# Fitting a nanobody to a greasy helix with charged edges

The site on this bacterial LuxR family transcriptional regulator posed a mixed chemical problem. A helix and a neighbouring strand exposed leucine, valine and alanine side chains, interspersed with glutamate, aspartate and arginine. A binder had to cover the nonpolar surface while leaving those charged groups either hydrated or suitably paired.

Target sequence: MSSNDSPPQQGGRSRRSELKQAYKEKPPPMGVFAVRNLASGKVLVGSSLNLPGALNRIRFELTTGIHRLYPALQEDWARHGADHFSFETLDVLAPPEEPGVDPKEELRVLEALWLERLRPYGEAGYNAAPPG

Starting nanobody (VHH): QVQLQESGGGLVQAGGSLRLSCAASGYTVSTRPTAWYRQAPGKEREFVAAIYWGGSTNYADSVKGRFTISRDNAKNTVYLQMNSLKPEDTAVYYCAAIIVGPGPARFYWGQGTQVTVSS

Here is the predicted structure of the unmutated complex.
């Protein structure tokens, strides 16, 4: 899920408490990412509340041939191989200052900004063009 | 309804400076992102800079170090300070607000202000 490996291993309840505390103090970054086909220049833009997790999941799915959400990306991955793709964070969404605020709306806004900036549709990318 | 009014454009010599203003209504600049885009003749509109909810900013590579986006929450206004201007910066500059609802996010655009940089 995140880019860093599993948290350090310890026994018992103490370790589980330490992991919960670390997570609460430094949650994974959220924001907007890109997967770029370096051979064609095509790009996929997406967003996640857990950027490292999303990038790891997409990489795993493409590598194992099970990525279904963007079939053209899976097809190009199979044709060109993993070394022709880059995975990058485009932008990080700062956590909301107010407790209890749901960042999903803010994340949608940030993603929309990057979709308009990069316009990853048709020959430029893997995102579905907006209707209309 | 969301309305955006750009001002501050004009003719300036290369190396000069201009400050653009975007007066916003129908949303609060501290609670939604506001961005600047520009469109030169015969080119697609391109991103310039954005200021986010908490005041953090993002810039296109072509303007980093020369342009600064900022805001005045009391006036509900966003600014683009443009320094070290080049002829390549000649364009109509638009401010935009990005608003989400139940469907896809929507962009609201101002009318634009012309910036012309001469040698």
């Amino acid at each position: 899920m995140s880019s860093n490996d599993s948290p350090p291993q310890q026994g018992g309840r103490s370790r589980r408490s330490e992991l919960k505390q670390a997570y609460k103090e430094k949650p994974p970054p959220m924001g907007v990412f890109a997967v770029r086909n370096l051979a064609s220049g095509k790009v996929l833009v997406g967003s996640s509340l857990n950027l490292p997790g999303a990038l790891n999941r997409i990489r795993f799915e493409l590598t194992t041939g099970i990525h279904r959400l963007y079939p053209a990306l899976q097809e190009d991955w199979a044709r060109h191989g993993a070394d022709h793709f880059s995975f990058e964070t485009l932008d990080v969404l700062a956590p909301p200052e107010e407790p209890g605020v749901d960042p999903k709306e803010e994340l949608r806004v940030l993603e929309a900004l990057w979709l308009e900036r990069l316009r990853p549709y048709g020959e430029a990318g893997y995102n579905a063009a907006p209707p209309g | 309804q969301v309305q955006l009014q750009e001002s501050g454009g004009g003719l300036v010599q290369a190396g000069g400076s201009l400050r653009l203003s975007c007066a916003a209504s129908g949303y609060t600049v501290s609670t939604r992102p506001t961005a600047w885009y520009r469109q030169a003749p015969g080119k697609e509109r391109e991103f310039v800079a954005a200021i986010y909810w908490g005041g953090s900013t993002n810039y296109a590579d072509s303007v980093k170090g020369r342009f600064t986006i900022s805001r005045d929450n009391a006036k509900n206004t966003v600014y683009l300070q443009m320094n070290s201007l080049k002829p390549e910066d000649t364009a109509v500059y638009y401010c935009a607000a990005i608003i989400v609802g139940p469907g896809p996010a929507r962009f609201y655009w101002g009318q634009g202000t012309q910036v012309t940089v001469s040698s």

Numbering runs sequentially along each chain and follows no antibody scheme. All structures and outcomes here came from computational prediction, with no assay behind them. Each variant was built on the best design so far, called the reference, and compared with it.

## 1. G to S at position 54 and N to F at position 58

Both substitutions lay in CDR2. The binder's G54 had no consistent partner, while its N58 hydrogen-bonded to target D91 and R117.

The result was a predicted loss, so the starting design remained the reference. The variant could not be placed reliably on the target, leaving no new contacts to interpret. Removing the asparagine's hydrogen bonds or restricting the glycine's backbone could each have contributed.

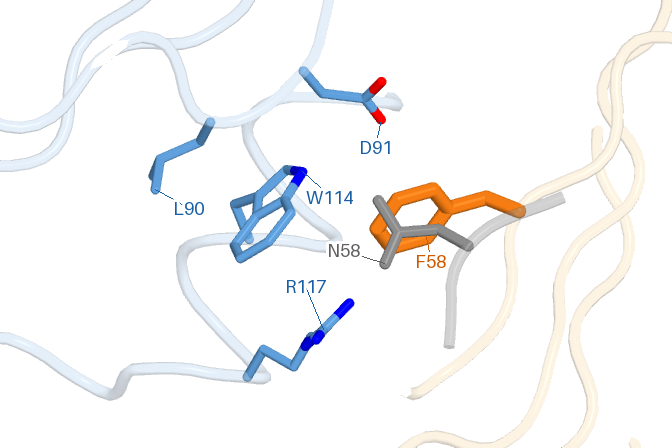
N to F at binder position 58 near target L90, D91, W114 and R117, with the old side chain gray, the new one orange and target residues blue. Only one of the repeated predictions is pictured each time, with dashes for its possible hydrogen bonds; only those that persist from model to model count as bonds in the text.

## 2. Y to L at position 52 and N to F at position 58

In CDR2, Y52 had hydrogen-bonded to target D91 and rested against D91, L110 and L113. The binder's N58 had bonded to target D91 and R117.

This pair gave a predicted gain and became the reference. The new F58 covered target D91, L93 and L110, while L52 met target E106 and V109. Binder W53 and G54 gained backbone hydrogen bonds to target E106, and binder V100 lost contact with target E105. Since F58 also appeared in the first variant, its surroundings seemed to matter. Perhaps the smaller leucine made room for the phenyl ring and let the loop settle against the helix.

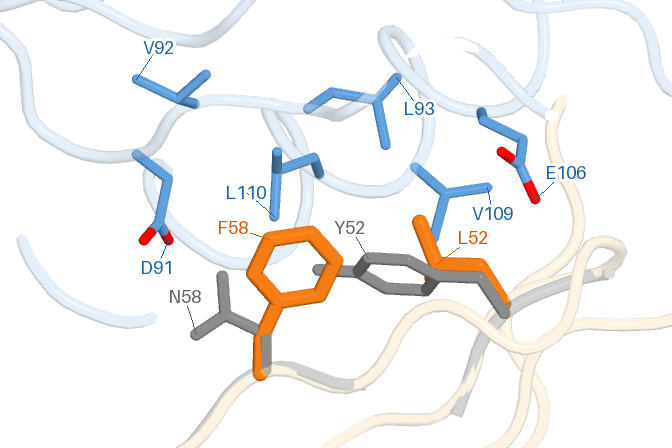
Y to L at position 52 and N to F at position 58, with the old binder laid onto the new pose, near target D91, L93, E106, V109 and L110.

## 3. G to A at position 54

The binder's G54 now made a backbone hydrogen bond to target E106, and alanine added a methyl group at this point in CDR2.

The substitution was expected to reduce affinity and was dropped. A54 kept the hydrogen bond, framework E44 gained a salt bridge to target R119, and binder V100 regained target E105, so the contacts did not explain the loss. The loop may have preferred a backbone shape that glycine adopts more easily.

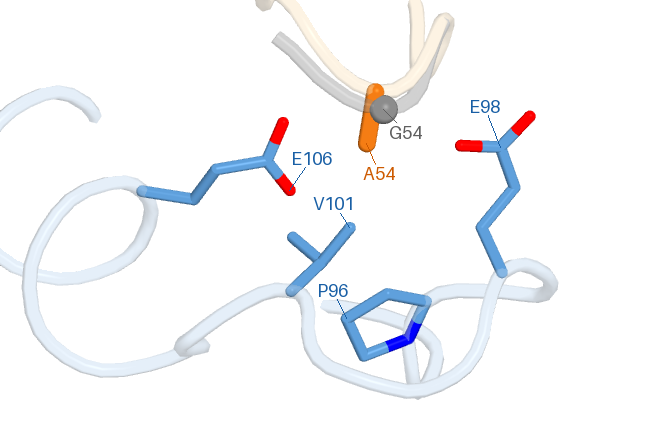
G to A at position 54, beside target P96, E98, V101 and E106.

## 4. G to W at position 101

In CDR3, G101 had formed a backbone hydrogen bond to target R108. Tryptophan replaced the smallest residue with the largest.

Predicted affinity was essentially unchanged, and the reference stood. W101 only grazed target R108, while framework E44 picked up a salt bridge to target R119. The indole apparently found little surface to bury against.

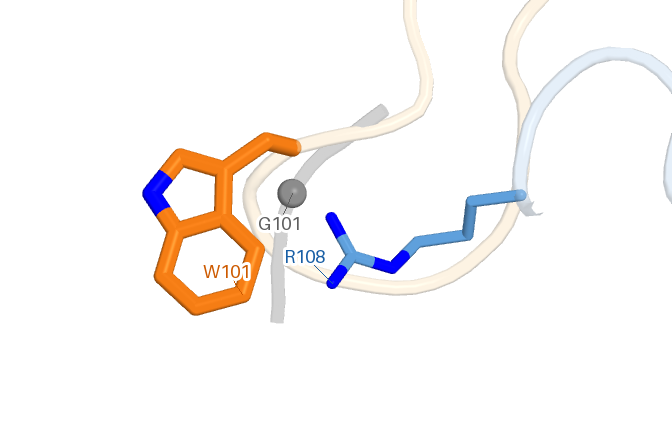
G to W at position 101, next to target R108.

## 5. L to N at position 52 and G to Y at position 101

The binder's L52 had leaned on target E106 and V109, and the backbone of its G101 had bonded to target R108.

A large predicted loss followed, and neither substitution was kept. No trustworthy bound arrangement emerged. Because position 101 had just tolerated tryptophan, asparagine was the likelier culprit: it would have put a polar amide where leucine had covered the target's valine. Neither substitution was tested alone, however.

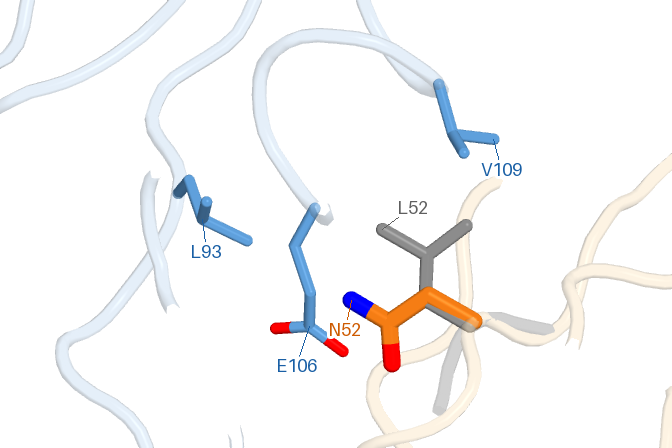
L to N at position 52, with the variant laid onto the earlier design's pose, near target L93, E106 and V109.

## 6. L to M at position 52 and P to W at position 102

This variant again replaced L52, the CDR2 partner of target E106 and V109. It also replaced P102 in CDR3, which had only brushed target R108.

The prediction came out about level, leaving the reference in place. M52 kept both leucine contacts and also reached target L110, whereas W102 found no lasting partner. Binder W53 and G101 lost their backbone hydrogen bonds, and framework Y37 lost target L113. Position 52 seemed to accept another flexible nonpolar side chain, though opposing effects of the two substitutions could have cancelled.

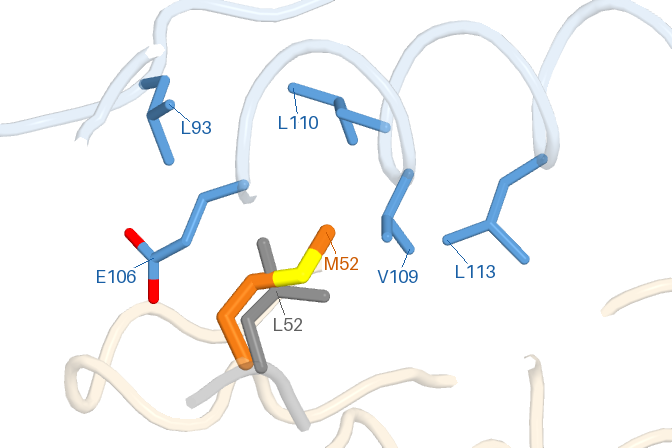
L to M at position 52, among target L93, E106, V109, L110 and L113.

## 7. G to S at position 54 and F to W at position 58

Within CDR2, G54 had bonded through its backbone to target E106, and F58 had lain across target D91, L93 and L110.

Together the substitutions were expected to reduce affinity, and both were discarded. S54 kept the backbone bond, added another hydrogen bond to target E106 and touched target V101. W58 met the same residues as phenylalanine. These contacts gave no obvious reason for a loss, but strain in the loop or a poorer fit of the larger ring could have outweighed them.

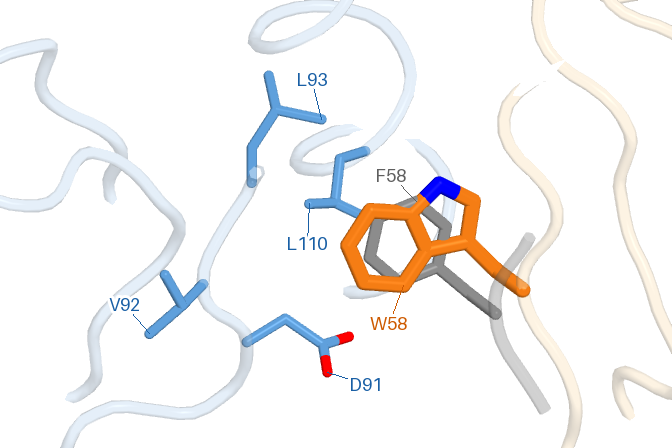
F to W at position 58, against target D91, V92, L93 and L110.

## 8. G to R at position 101

Here a long, positively charged side chain replaced the CDR3 glycine whose backbone had bonded to target R108.

There was no appreciable predicted gain or loss, so glycine stayed. R101 made only glancing contact with target R108, and framework Y37 lost target L113. With tryptophan and arginine both tolerated, a side chain here probably pointed mostly into solvent.

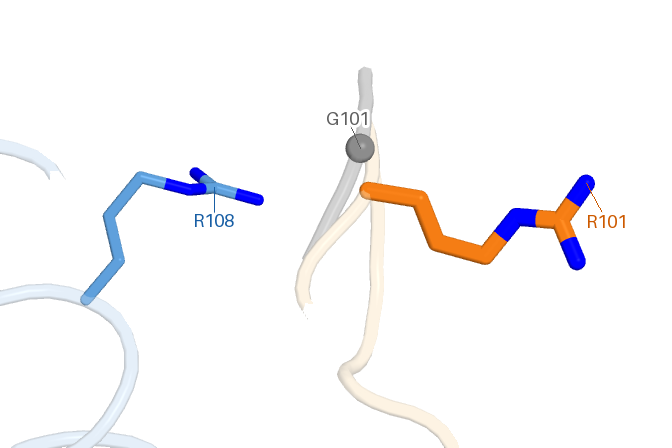
G to R at position 101, beside target R108.

## 9. P to A at position 33

P33 in CDR1 had sat against target V109, in the nonpolar face of the helix.

Alanine was expected to enhance affinity and was carried into the new reference. A33 touched the same valine and no other contacts changed, so the contacts left the gain unexplained. Replacing proline restores a backbone NH and removes a ring constraint, which may have let this segment sit more comfortably while retaining a small nonpolar contact.

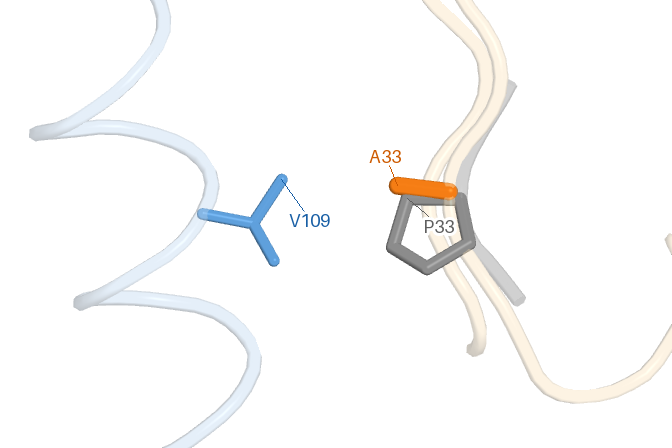
P to A at position 33, facing target V109.

## 10. G to A at position 54 and F to W at position 58

The reference still used the backbone of G54 to bond to target E106, and F58 to cover target D91, L93 and L110.

The predicted loss was large, and the pair was rejected. A54 retained its backbone bond and touched target V101, and W58 kept the phenylalanine's partners, but binder W53 lost its backbone bond to target E106. Alanine alone had cost less in the previous reference, suggesting that tryptophan added to the penalty. Extra bulk at both positions may have disturbed the seating of CDR2.

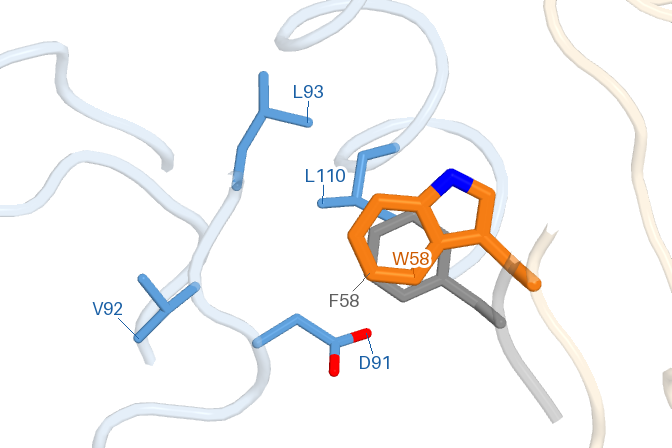
F to W at position 58, shown with target D91, V92, L93 and L110.

## 11. G to N at position 103

G103 was the other CDR3 glycine with a backbone hydrogen bond to target R108.

Modelled affinity hardly moved, and the reference was retained. N103 lost that bond and scarcely reached the arginine. As at binder position 101, the bond seemed dispensable, perhaps because water competes well for exposed polar groups.

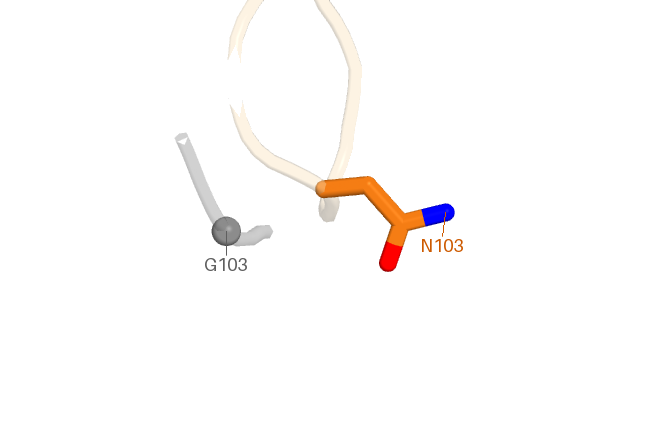
G to N at position 103, with no target residue close enough to be drawn.

## 12. W to R at position 53

In CDR2, W53 had rested on target V101 and E105, with a backbone hydrogen bond to target E106.

Arginine brought a predicted gain, and this variant became the reference. R53 kept the contact with target V101 and the backbone bond, but no longer lay against E105. A positive charge plausibly suited the acidic neighbourhood of target D102, E105 and E106. No salt bridge from R53 appeared, so this electrostatic explanation remained an inference.

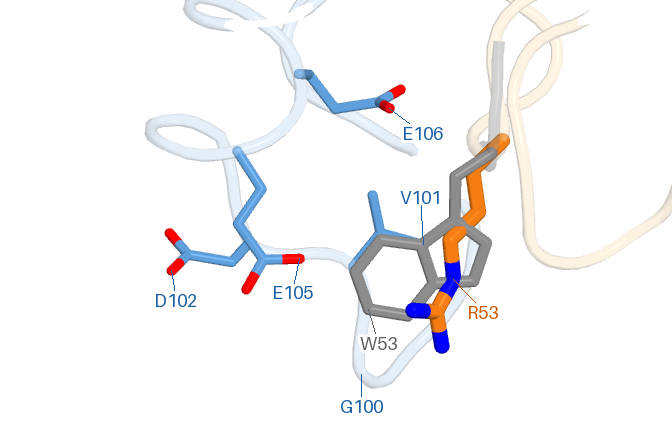
W to R at position 53, near target G100, V101, D102, E105 and E106.

## 13. F to N at position 58

This substitution restored the starting residue at the CDR2 position where phenylalanine had covered target D91, L93 and L110.

The reversion produced a predicted loss, so F58 stayed. N58 hydrogen-bonded to target D91 but gave up both leucines. Elsewhere, binder A50 reached target L113, binder G54 formed a backbone-to-backbone bond with target E97, and binder P104 lost target P130. By isolating position 58, this variant suggested that covering the nonpolar patch was worth more than a hydrogen bond at its edge, at least with leucine at binder position 52.

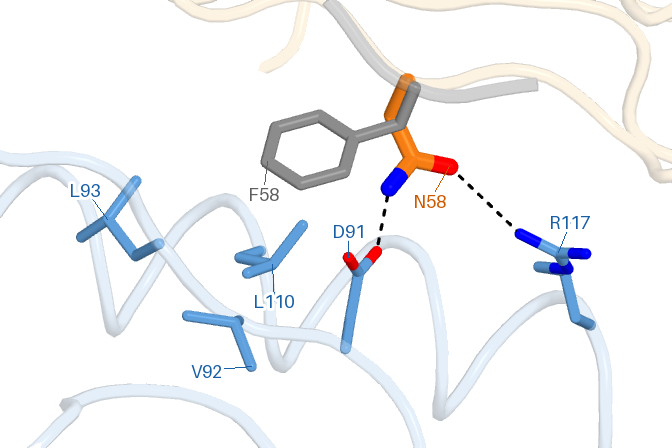
F to N at position 58, near target D91, V92, L93, L110 and R117.

## 14. P to F at position 104

P104 in CDR3 had nestled against P130 and P131 near the target's C terminus.

The prediction was neutral, and proline was kept. F104 had no persistent target contact, and binder G101 and G103 both lost their backbone bonds to target R108. That so much could go at little predicted cost suggested that the tip of CDR3 contributed only modestly.

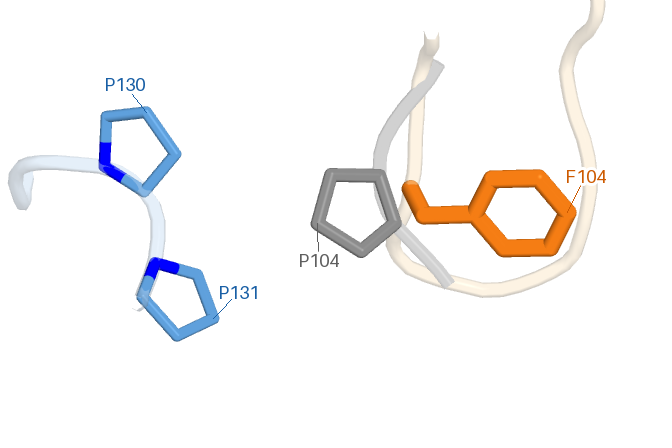
P to F at position 104, beside target P130 and P131.

## 15. I to Y at position 98

Near the base of CDR3, I98 had pressed against target V109 and L113.

Tyrosine was expected to reduce affinity and was not adopted. Y98 touched target V109 and A112 but lost L113, while binder W109 gained target E116. Binder A33 and L52 both lost target V109, and binder R53 lost its backbone bond to target E106. The longer aromatic side chain probably propped the other loops away from the helix.

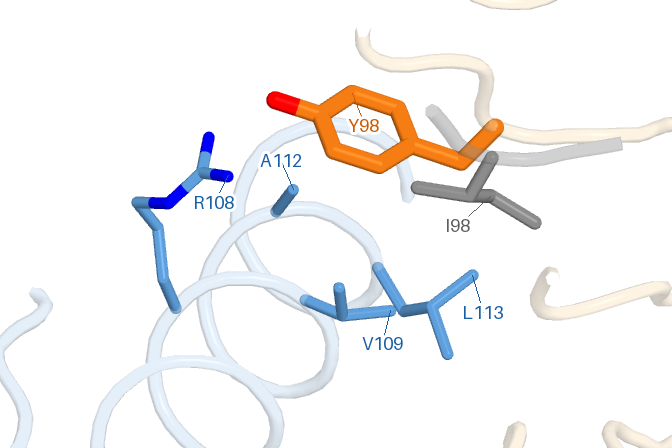
I to Y at position 98, against target R108, V109, A112 and L113.

## The final design and what the target favored

The best design was variant 12, a large predicted gain over the start with a confidently modelled interface. It carried P to A at position 33, Y to L at position 52, W to R at position 53 and N to F at position 58.

Final sequence: QVQLQESGGGLVQAGGSLRLSCAASGYTVSTRATAWYRQAPGKEREFVAAILRGGSTFYADSVKGRFTISRDNAKNTVYLQMNSLKPEDTAVYYCAAIIVGPGPARFYWGQGTQVTVSS

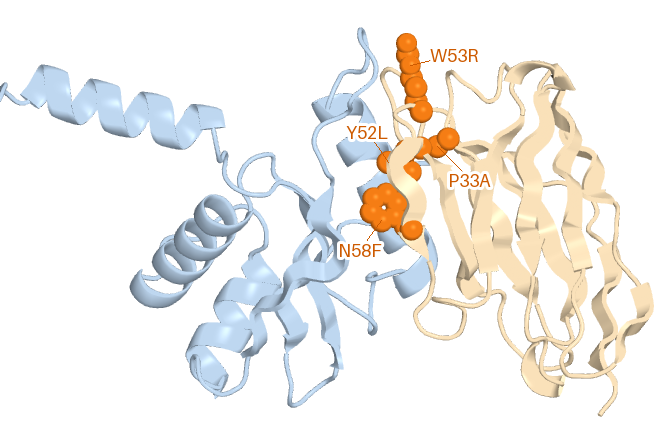
The whole final complex, with the target pale blue, the binder pale orange and side chains that differ from the start as orange spheres.

The predictions favored modestly sized nonpolar side chains around target V109: alanine at binder position 33, leucine or possibly methionine at 52, and isoleucine at 98. Phenylalanine at binder position 58 suited target L93 and L110. Beside the target's acidic stretch, they favored arginine at binder position 53 and glycine at 54, both bonding through the backbone to target E106.

Binder Y37, F47, V100 and F107 also lined the helix, and framework R71 formed a salt bridge with target E98, but none of these was varied. Substitutions at binder positions 101 to 104 offered no predicted gain. The predictions argued against replacing the binder's G54 or putting a bulky aromatic at 98. Less certainly, since these appeared only in pairs, they also disfavored asparagine at 52 and tryptophan at 58.